How does a binder grip a surface that is both greasy and polar? This site, on a RimI-like ribosomal protein S18 acetylase from Actinomycetes, mixes aromatic and aliphatic side chains with charges and amides. A nanobody has to cover the former without stranding the polar groups it strips of water. Every structure and every effect on binding here is a computational prediction, not an experimental measurement.

The target: METTPAAAPPLRLVPMTDEEYAPRRAAMIEAHAQGVAAAGGLPVDETRQASERQSDELLPQGVQTPDMLLFLGMVAEQSVGWLWIGLPRTPDRPEMAWIYYVAVDPGHRAKGYGRALLLAAERELTRRGVPRLGLNVYGHNTVAIGLYQSLGFEVTAQQMAKPLPEA

The starting nanobody: DVQLQESGGGSVQAGGSLTLSCTASGLGVGFQRMGWYRQAPGKERELIATIFGRRVINYKDSVQGRFIITRDNTGDNTKSTVTLQMNRLKPEDTAVYYCNTENLWGPRQTWGQGTRVTVSS

The two are predicted to dock like this:
């Protein structure tokens, strides 16, 4: 029995090197700072500095930081995106890994790679015996929210706000 | 590392008011989500109010309309003071109140030492 067409190569997670992380760091910090600024009604320039400092505190040894997994997503020999996962380490969430960042590379978007990255991460964490995976997503990021819900992520907490009429 | 200090607790008669204060110190702490939890004797710790930035505020239903959370940051955002004004206090508000903040990237949380509030009937 013969299959036609051939299946696309599966997405593989490959550990990043420092040389691969370095050119991606600035875009990650910018994306995070924009989300914080939008969600909090804050100046982005100030949040960028805070986002950068706190990411450096989380990755004091870069890609070799213990309990931090930074992966390229590879399809065949081509990088299509990357992600940063923290293994469970916080006392108040002791069995939950955390997605700190996930991105599809420019030029590869809208091809299902965001879903493929997350599914590959789930397989890797399952292989490691991790029972839960969490993340934070801001309410304005409706595309990401839709993706996460389609993968079975459930809301565990929400912050909501409304403007009040001007006097 | 972020450090938190709560103050302002004490004893008050039902219907009275108290103001709790929480001062957070650390790099970027002025941008972090901050909140108040409380734990009554024999109960689990419960979230009662949060503030993110200056305007994204949430309250638990049981304190809505009675408690007001506000925030004042230093200009360099290395120090943030969050205030919980508690009005029309009821005996069921008796608890230890904890200030909390969460790293911008998550999921790490930092807790204050707690401040006791006692409301007499």
């Amino acid at each position: 029995m013969e299959t036609t067409p051939a299946a696309a190569p599966p997405l593989r997670l490959v550990p990043m090197t420092d040389e691969e992380y370095a050119p991606r760091r600035a875009a990650m910090i910018e994306a995070h700072a924009q989300g914080v600024a939008a969600a909090g009604g804050l100046p982005v320039d100030e949040t960028r500095q805070a986002s950068e400092r706190q990411s450096d505190e989380l990755l004091p040894q870069g890609v070799q930081t213990p309990d931090m997994l930074l992966f390229l997503g590879m399809v065949a020999e081509q990088s299509v995106g990357w992600l940063w996962i923290g293994l469970p380490r916080t006392p108040d969430r002791p069995e939950m890994a955390w997605i700190y960042y996930v991105a599809v590379d420019p030029g590869h978007r809208a091809k299902g790679y965001g879903r493929a990255l997350l599914l590959a991460a789930e397989r890797e964490l399952t292989r490691r015996g991790v029972p839960r995976l969490g993340l934070n997503v801001y309410g304005h990021n409706t595309v990401a929210i839709g993706l996460y819900q389609s993968l079975g992520f459930e809301v565990t907490a929400q912050q909501m706000a409304k403007p009040l009429p001007e006097a | 590392d972020v450090q938190l200090q709560e103050s302002g607790g004490g004893s008050v008669q039902a219907g009275g008011s108290l103001t709790l204060s929480c001062t957070a110190s650390g790099l970027g702490v002025g941008f972090q989500r901050m909140g108040w939890y409380r734990q009554a004797p024999g109960k689990e710790r419960e979230l009662i109010a949060t503030i993110f930035g200056r305007r994204v505020i949430n309250y638990k239903d049981s304190v809505q309309g009675r408690f007001i959370i506000t925030r004042d940051n230093t200009g360099d955002n290395t120090k943030s003071t969050v205030t919980l004004q508690m009005n029309r206090l009821k005996p069921e508000d008796t608890a230890v109140y904890y200030c909390n903040t969460e790293n911008l990237w998550g999921p790490r949380q930092t807790w204050g030492q707690g401040t006791r509030v006692t409301v007499s009937s």

Numbering runs sequentially along each chain, without an antibody scheme. Mutations are always in the nanobody, and each variant is compared with the template, the best design so far.

At the start, CDR3 places W105 among the target's M28, H32, L58, W84 and Y100. From CDR2, F52 rests on the target's V36, A39, G40 and Y138.

## Variant 1

We begin with L to H at position 27 and L to T at 104. The variant ranks lower. In CDR1, H27 leans on the target's R53, giving up a backbone hydrogen bond to Q54. T104 adds a bond to Q54 but sheds leucine's packing on the target's V36, A50 and Q54. A salt bridge from the nanobody's E102 also disappears, so blame is hard to place.

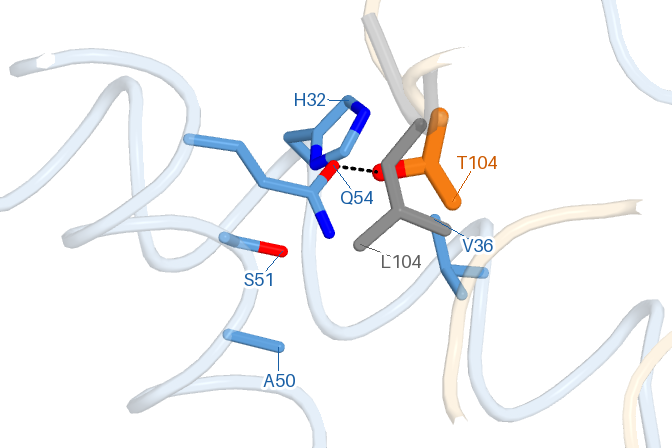
L to T at 104 near target H32, V36 and Q54, with the old side chain gray, the new orange and target residues blue. Only one of the repeated predictions is pictured each time, with dashes for its possible hydrogen bonds; the description keeps to bonds found in a majority of the models.

## Variant 2

Next come G to S at 28, R to T at 33 and R to N at 108. The prediction is essentially level, and the template stays. Serine settles against the target's A50, while the other two positions only graze the target, before and after.

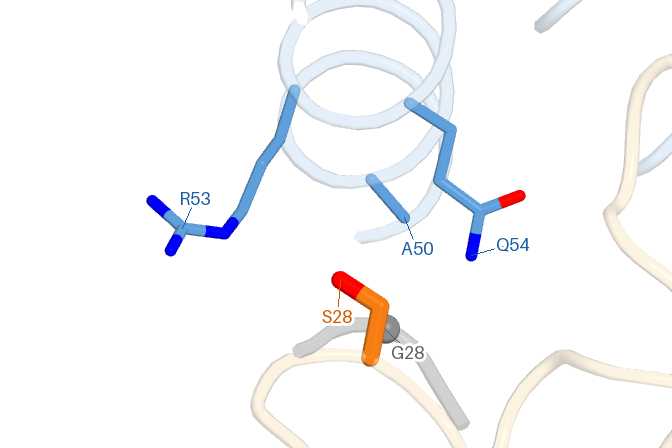
G to S at 28 beside target A50, R53 and Q54.

## Variant 3

Take F to Y at 52, L to F at 104 and G to A at 106. This is a large predicted loss, with no reliable binding arrangement. All three enlarge residues already touching the target, so crowding is plausible.

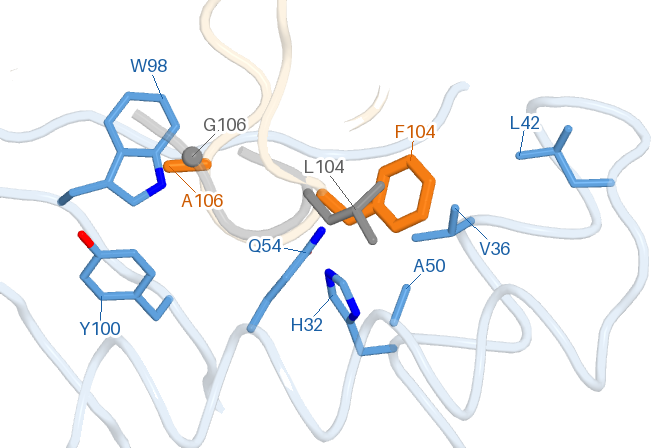
L to F at 104 and G to A at 106, near target H32, V36 and Y100.

## Variant 4

With F to M at 52, G to N at 53 and E to M at 102, the design ranks far lower. Its placement is uncertain, but the mutations remove both the ring covering the target's V36 and the acid paired with its R93.

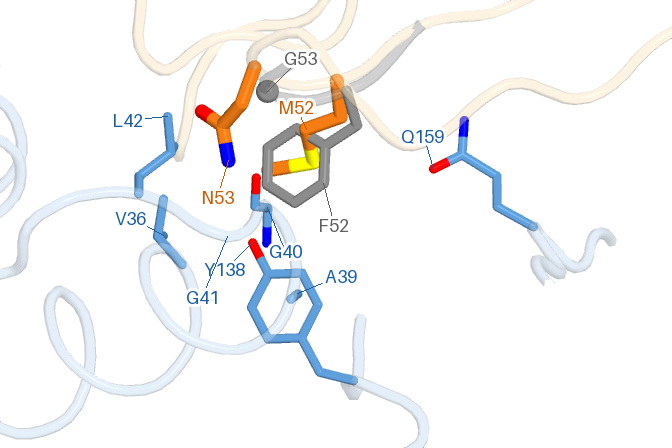
F to M at 52 and G to N at 53, laid onto the template's pose near target V36, G40 and L42.

## Variant 5

Now try G to Y at 28, N to A at 103 and L to T at 104. These come out ahead in the prediction and enter the template. Tyrosine spreads over the target's A50, R53 and Q54, where glycine offers almost nothing. A103 loses a hydrogen bond to Q54, but T104 supplies one and still packs on the target's V36. The added aromatic surface may be what distinguishes this from variant 1.

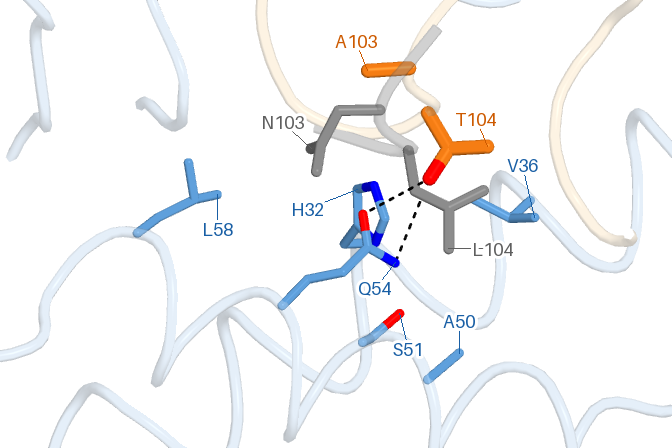
L to T at 104 and N to A at 103, near target H32, V36 and Q54.

## Variant 6

Y to N at 28, R to S at 33 and G to P at 106 are expected to hurt badly. No dependable complex emerges. Asparagine lacks the ring lying on the target's helix, serine shortens a side chain touching its Q159, and proline may strain CDR3.

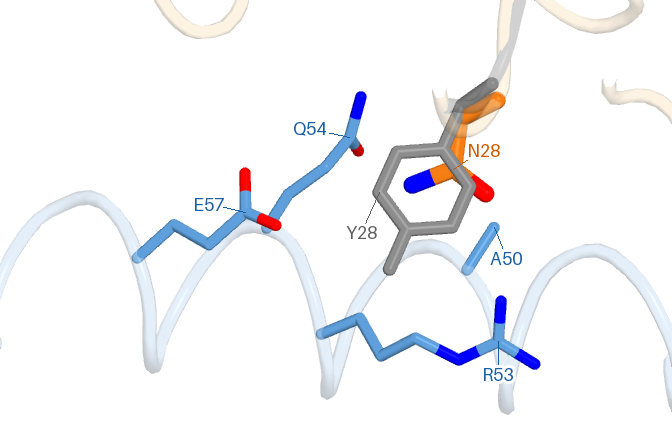
Y to N at 28 by target A50, R53, Q54 and E57.

## Variant 7

Combining L to R at 27, W to Q at 105 and P to M at 107 brings a steep predicted loss. The model cannot settle on a placement. My main suspect is 105, since glutamine is smaller and more polar than the indole nestled among the target's M28, L58 and W84.

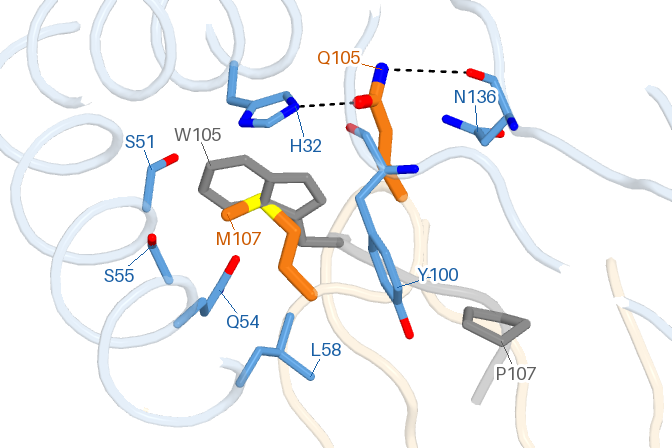
W to Q at 105 and P to M at 107, near target H32, L58 and Y100.

## Variant 8

Here we have F to L at 31 and G to E at 106. The pair ranks higher and is carried forward. Leucine keeps contact with the target's L42 and E46 while releasing T47 and A50. Glutamate forms a salt bridge to the target's R89 and a hydrogen bond to its Y100, which may outweigh the lost packing.

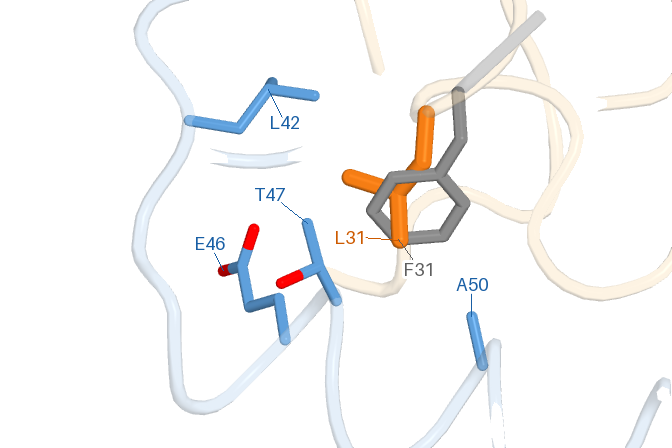
F to L at 31 among target L42, E46, T47 and A50.

## Variant 9

L to A at 31, V to T at 56 and E to D at 106 fall far behind in the prediction. Alanine scarcely reaches the target's L42, and threonine trades packing on G40 for a bond to the A39 backbone. Aspartate, a carbon shorter, keeps the bond to the target's Y100 but misses R89. Reach seems to matter here.

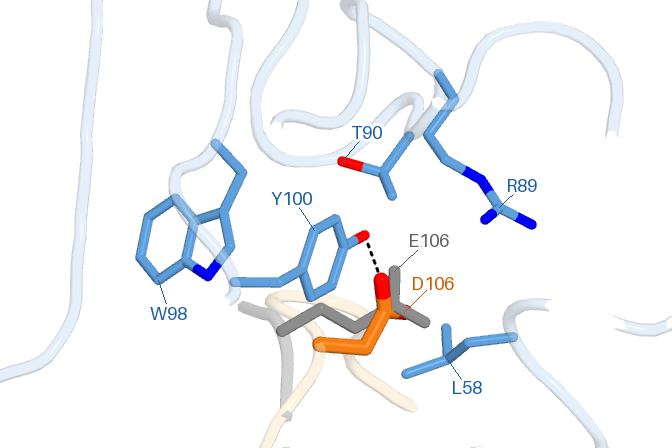
E to D at 106 near target L58, R89 and Y100.

## Variant 10

Consider G to I at 53, N to K at 58, T to S at 104 and P to R at 107. The result ranks much lower, without a trustworthy complex to inspect. Losing proline's fit against the target's W98, or putting a positive charge near its R93, could contribute.

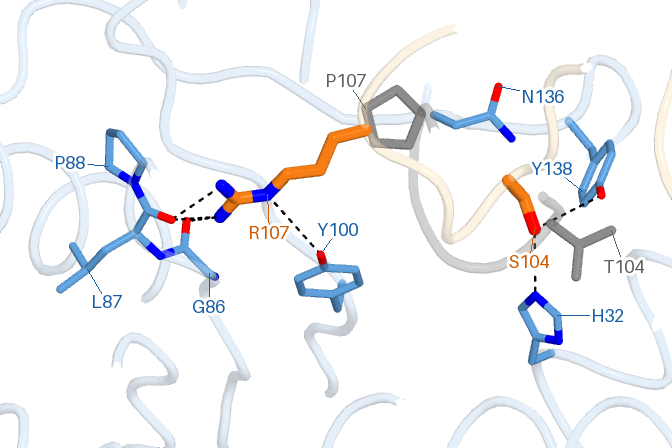
P to R at 107 and T to S at 104, near target H32, Y100 and Y138.

## Variant 11

R to Q at 33, T to D at 104 and W to Q at 105 produce a heavy predicted loss. The docking is unresolved. Again the indole is gone, and now a charge replaces the threonine that packs on the target's nonpolar V36.

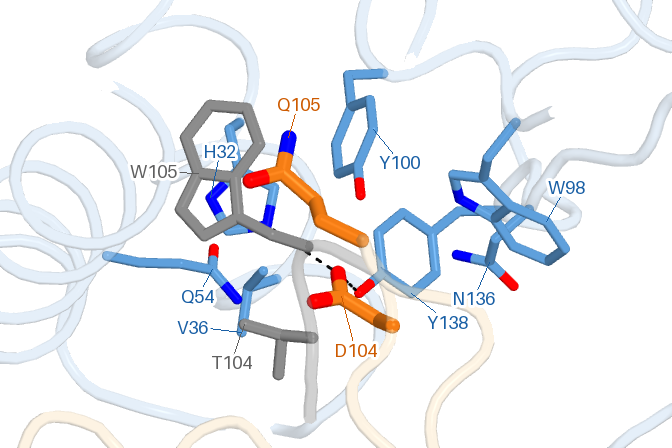
W to Q at 105 and T to D at 104, near target H32, V36 and Y100.

## Variant 12

What about T to V at 50, N to Q at 58 and W to Y at 105? They are expected to hurt severely, and no convincing arrangement is found. Tyrosine may not fill tryptophan's space, though both CDR2 mutations also alter residues beside the target's Q159.

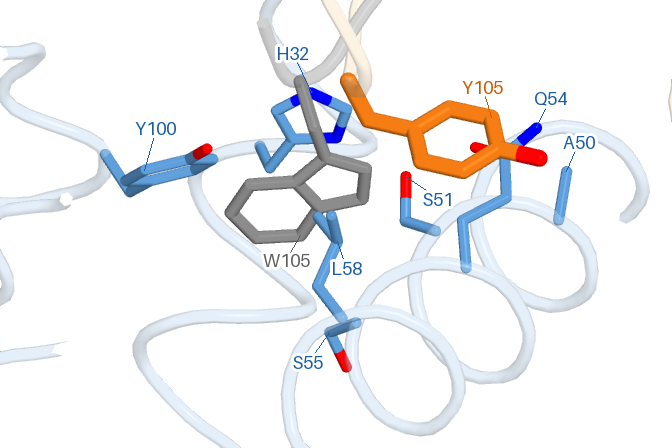
W to Y at 105, laid onto the template's pose near target H32, L58 and Y100.

## Variant 13

This variant has L to H at 27, E to R at 102, T to L at 104 and E to G at 106. It is a predicted gain and becomes the template. Histidine hydrogen-bonds to the target's R53, and leucine adds packing on its Q54. Position 102 has no lasting contact either way. Glycine surrenders the salt bridge to the target's R89, so that bridge appears dispensable.

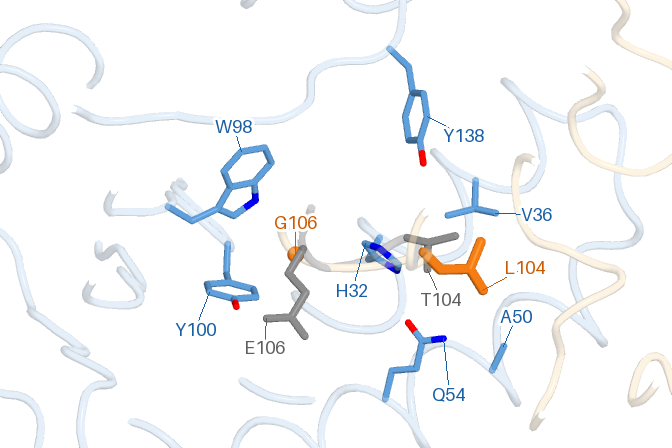
T to L at 104 and E to G at 106, near target V36, Q54 and Y100.

## Variant 14

After F to E at 52, N to I at 58 and G to E at 106, the design ranks far lower. E106 restores the bridge to the target's R89. However, E52 leaves the target's V36, A39 and G40 to bond with Q159, and isoleucine loses asparagine's hydrogen bond to the target's M160 backbone. The damage probably lies in CDR2.

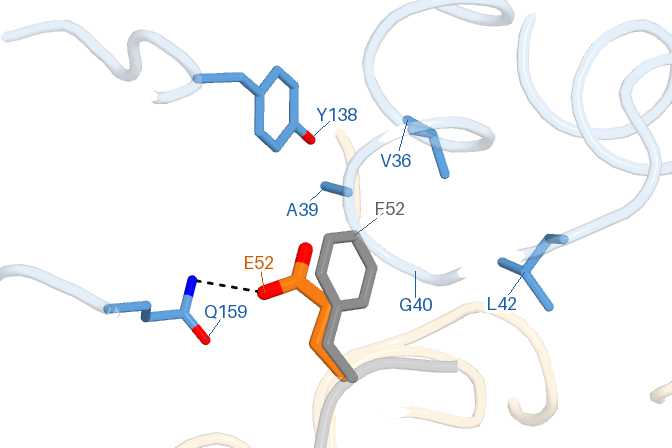
F to E at 52 near target V36, A39, G40 and Q159.

## Variant 15

Y to L at 28 and P to Y at 107 come out far behind in the prediction. L28 still touches the target's Q49 and A50 but leaves R53, which also loses its bond from the nanobody's H27. Y107 packs on the target's R93 and W98, abandoning Y100. Either change could be responsible.

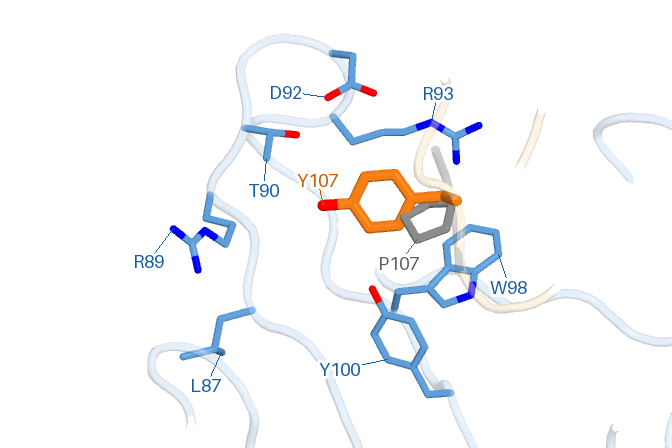
P to Y at 107 among target R93, W98 and Y100.

## Variant 16

R to P at 33, L to T at 104 and Q to E at 109 are expected to help, and all are kept. Proline gives up contact with the target's Q159, while threonine swaps packing on Q54 for a hydrogen bond. Glutamate turns a glancing contact with the target's R93 into a salt bridge, a plausible source of the gain.

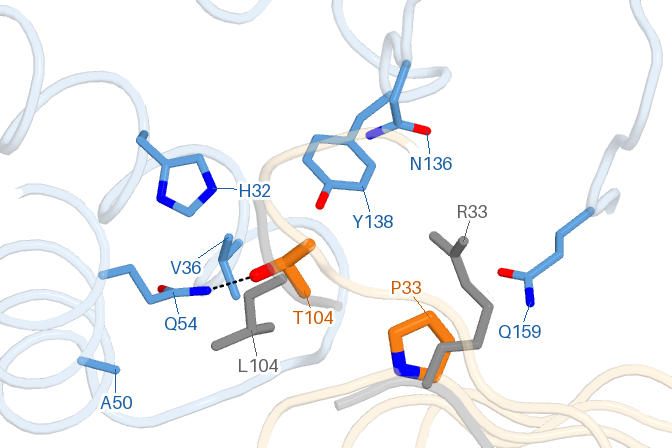
L to T at 104 and R to P at 33, near target V36, Q54 and Q159.

## What the target asks for

Variant 16 is the best overall, ranking far above the start with a confidently modelled interface.

Its sequence: DVQLQESGGGSVQAGGSLTLSCTASGHYVGLQPMGWYRQAPGKERELIATIFGRRVINYKDSVQGRFIITRDNTGDNTKSTVTLQMNRLKPEDTAVYYCNTRATWGPRETWGQGTRVTVSS

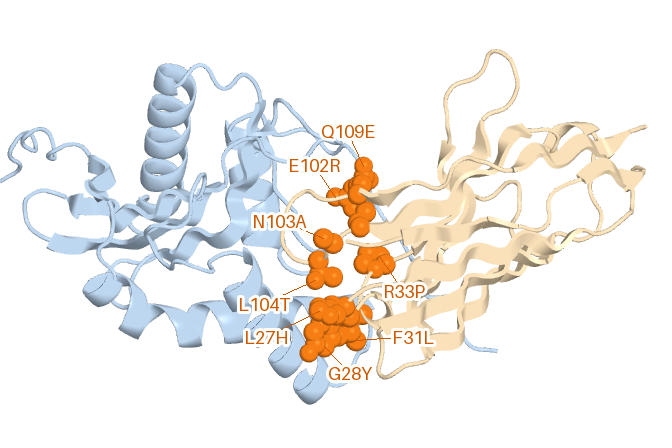
The final complex, with the target pale blue, the nanobody pale orange and side chains that differ from the start as orange spheres.

The predictions favor tryptophan at 105, set among the target's M28, H32, L58, W84 and Y100, with proline at 107 against its W98 and Y100. They also favor phenylalanine at 52 over the target's V36 to G40 stretch, tyrosine at 28 on its A50 and R53, and leucine at 31 by its L42.

Position 104 accepts threonine or leucine depending on context, with its backbone bonded to the target's H32. Position 106 accepts glycine or glutamate. Around this core, polar side chains find partners: the nanobody's E109 meets the target's R93, and its H27 meets E57.

Because mutations arrive in groups, these preferences remain inferences. Still, the predictions argue against shrinking 31 to alanine, putting a charge on the nonpolar patch at V36, or replacing W105, F52, P107 or Y28.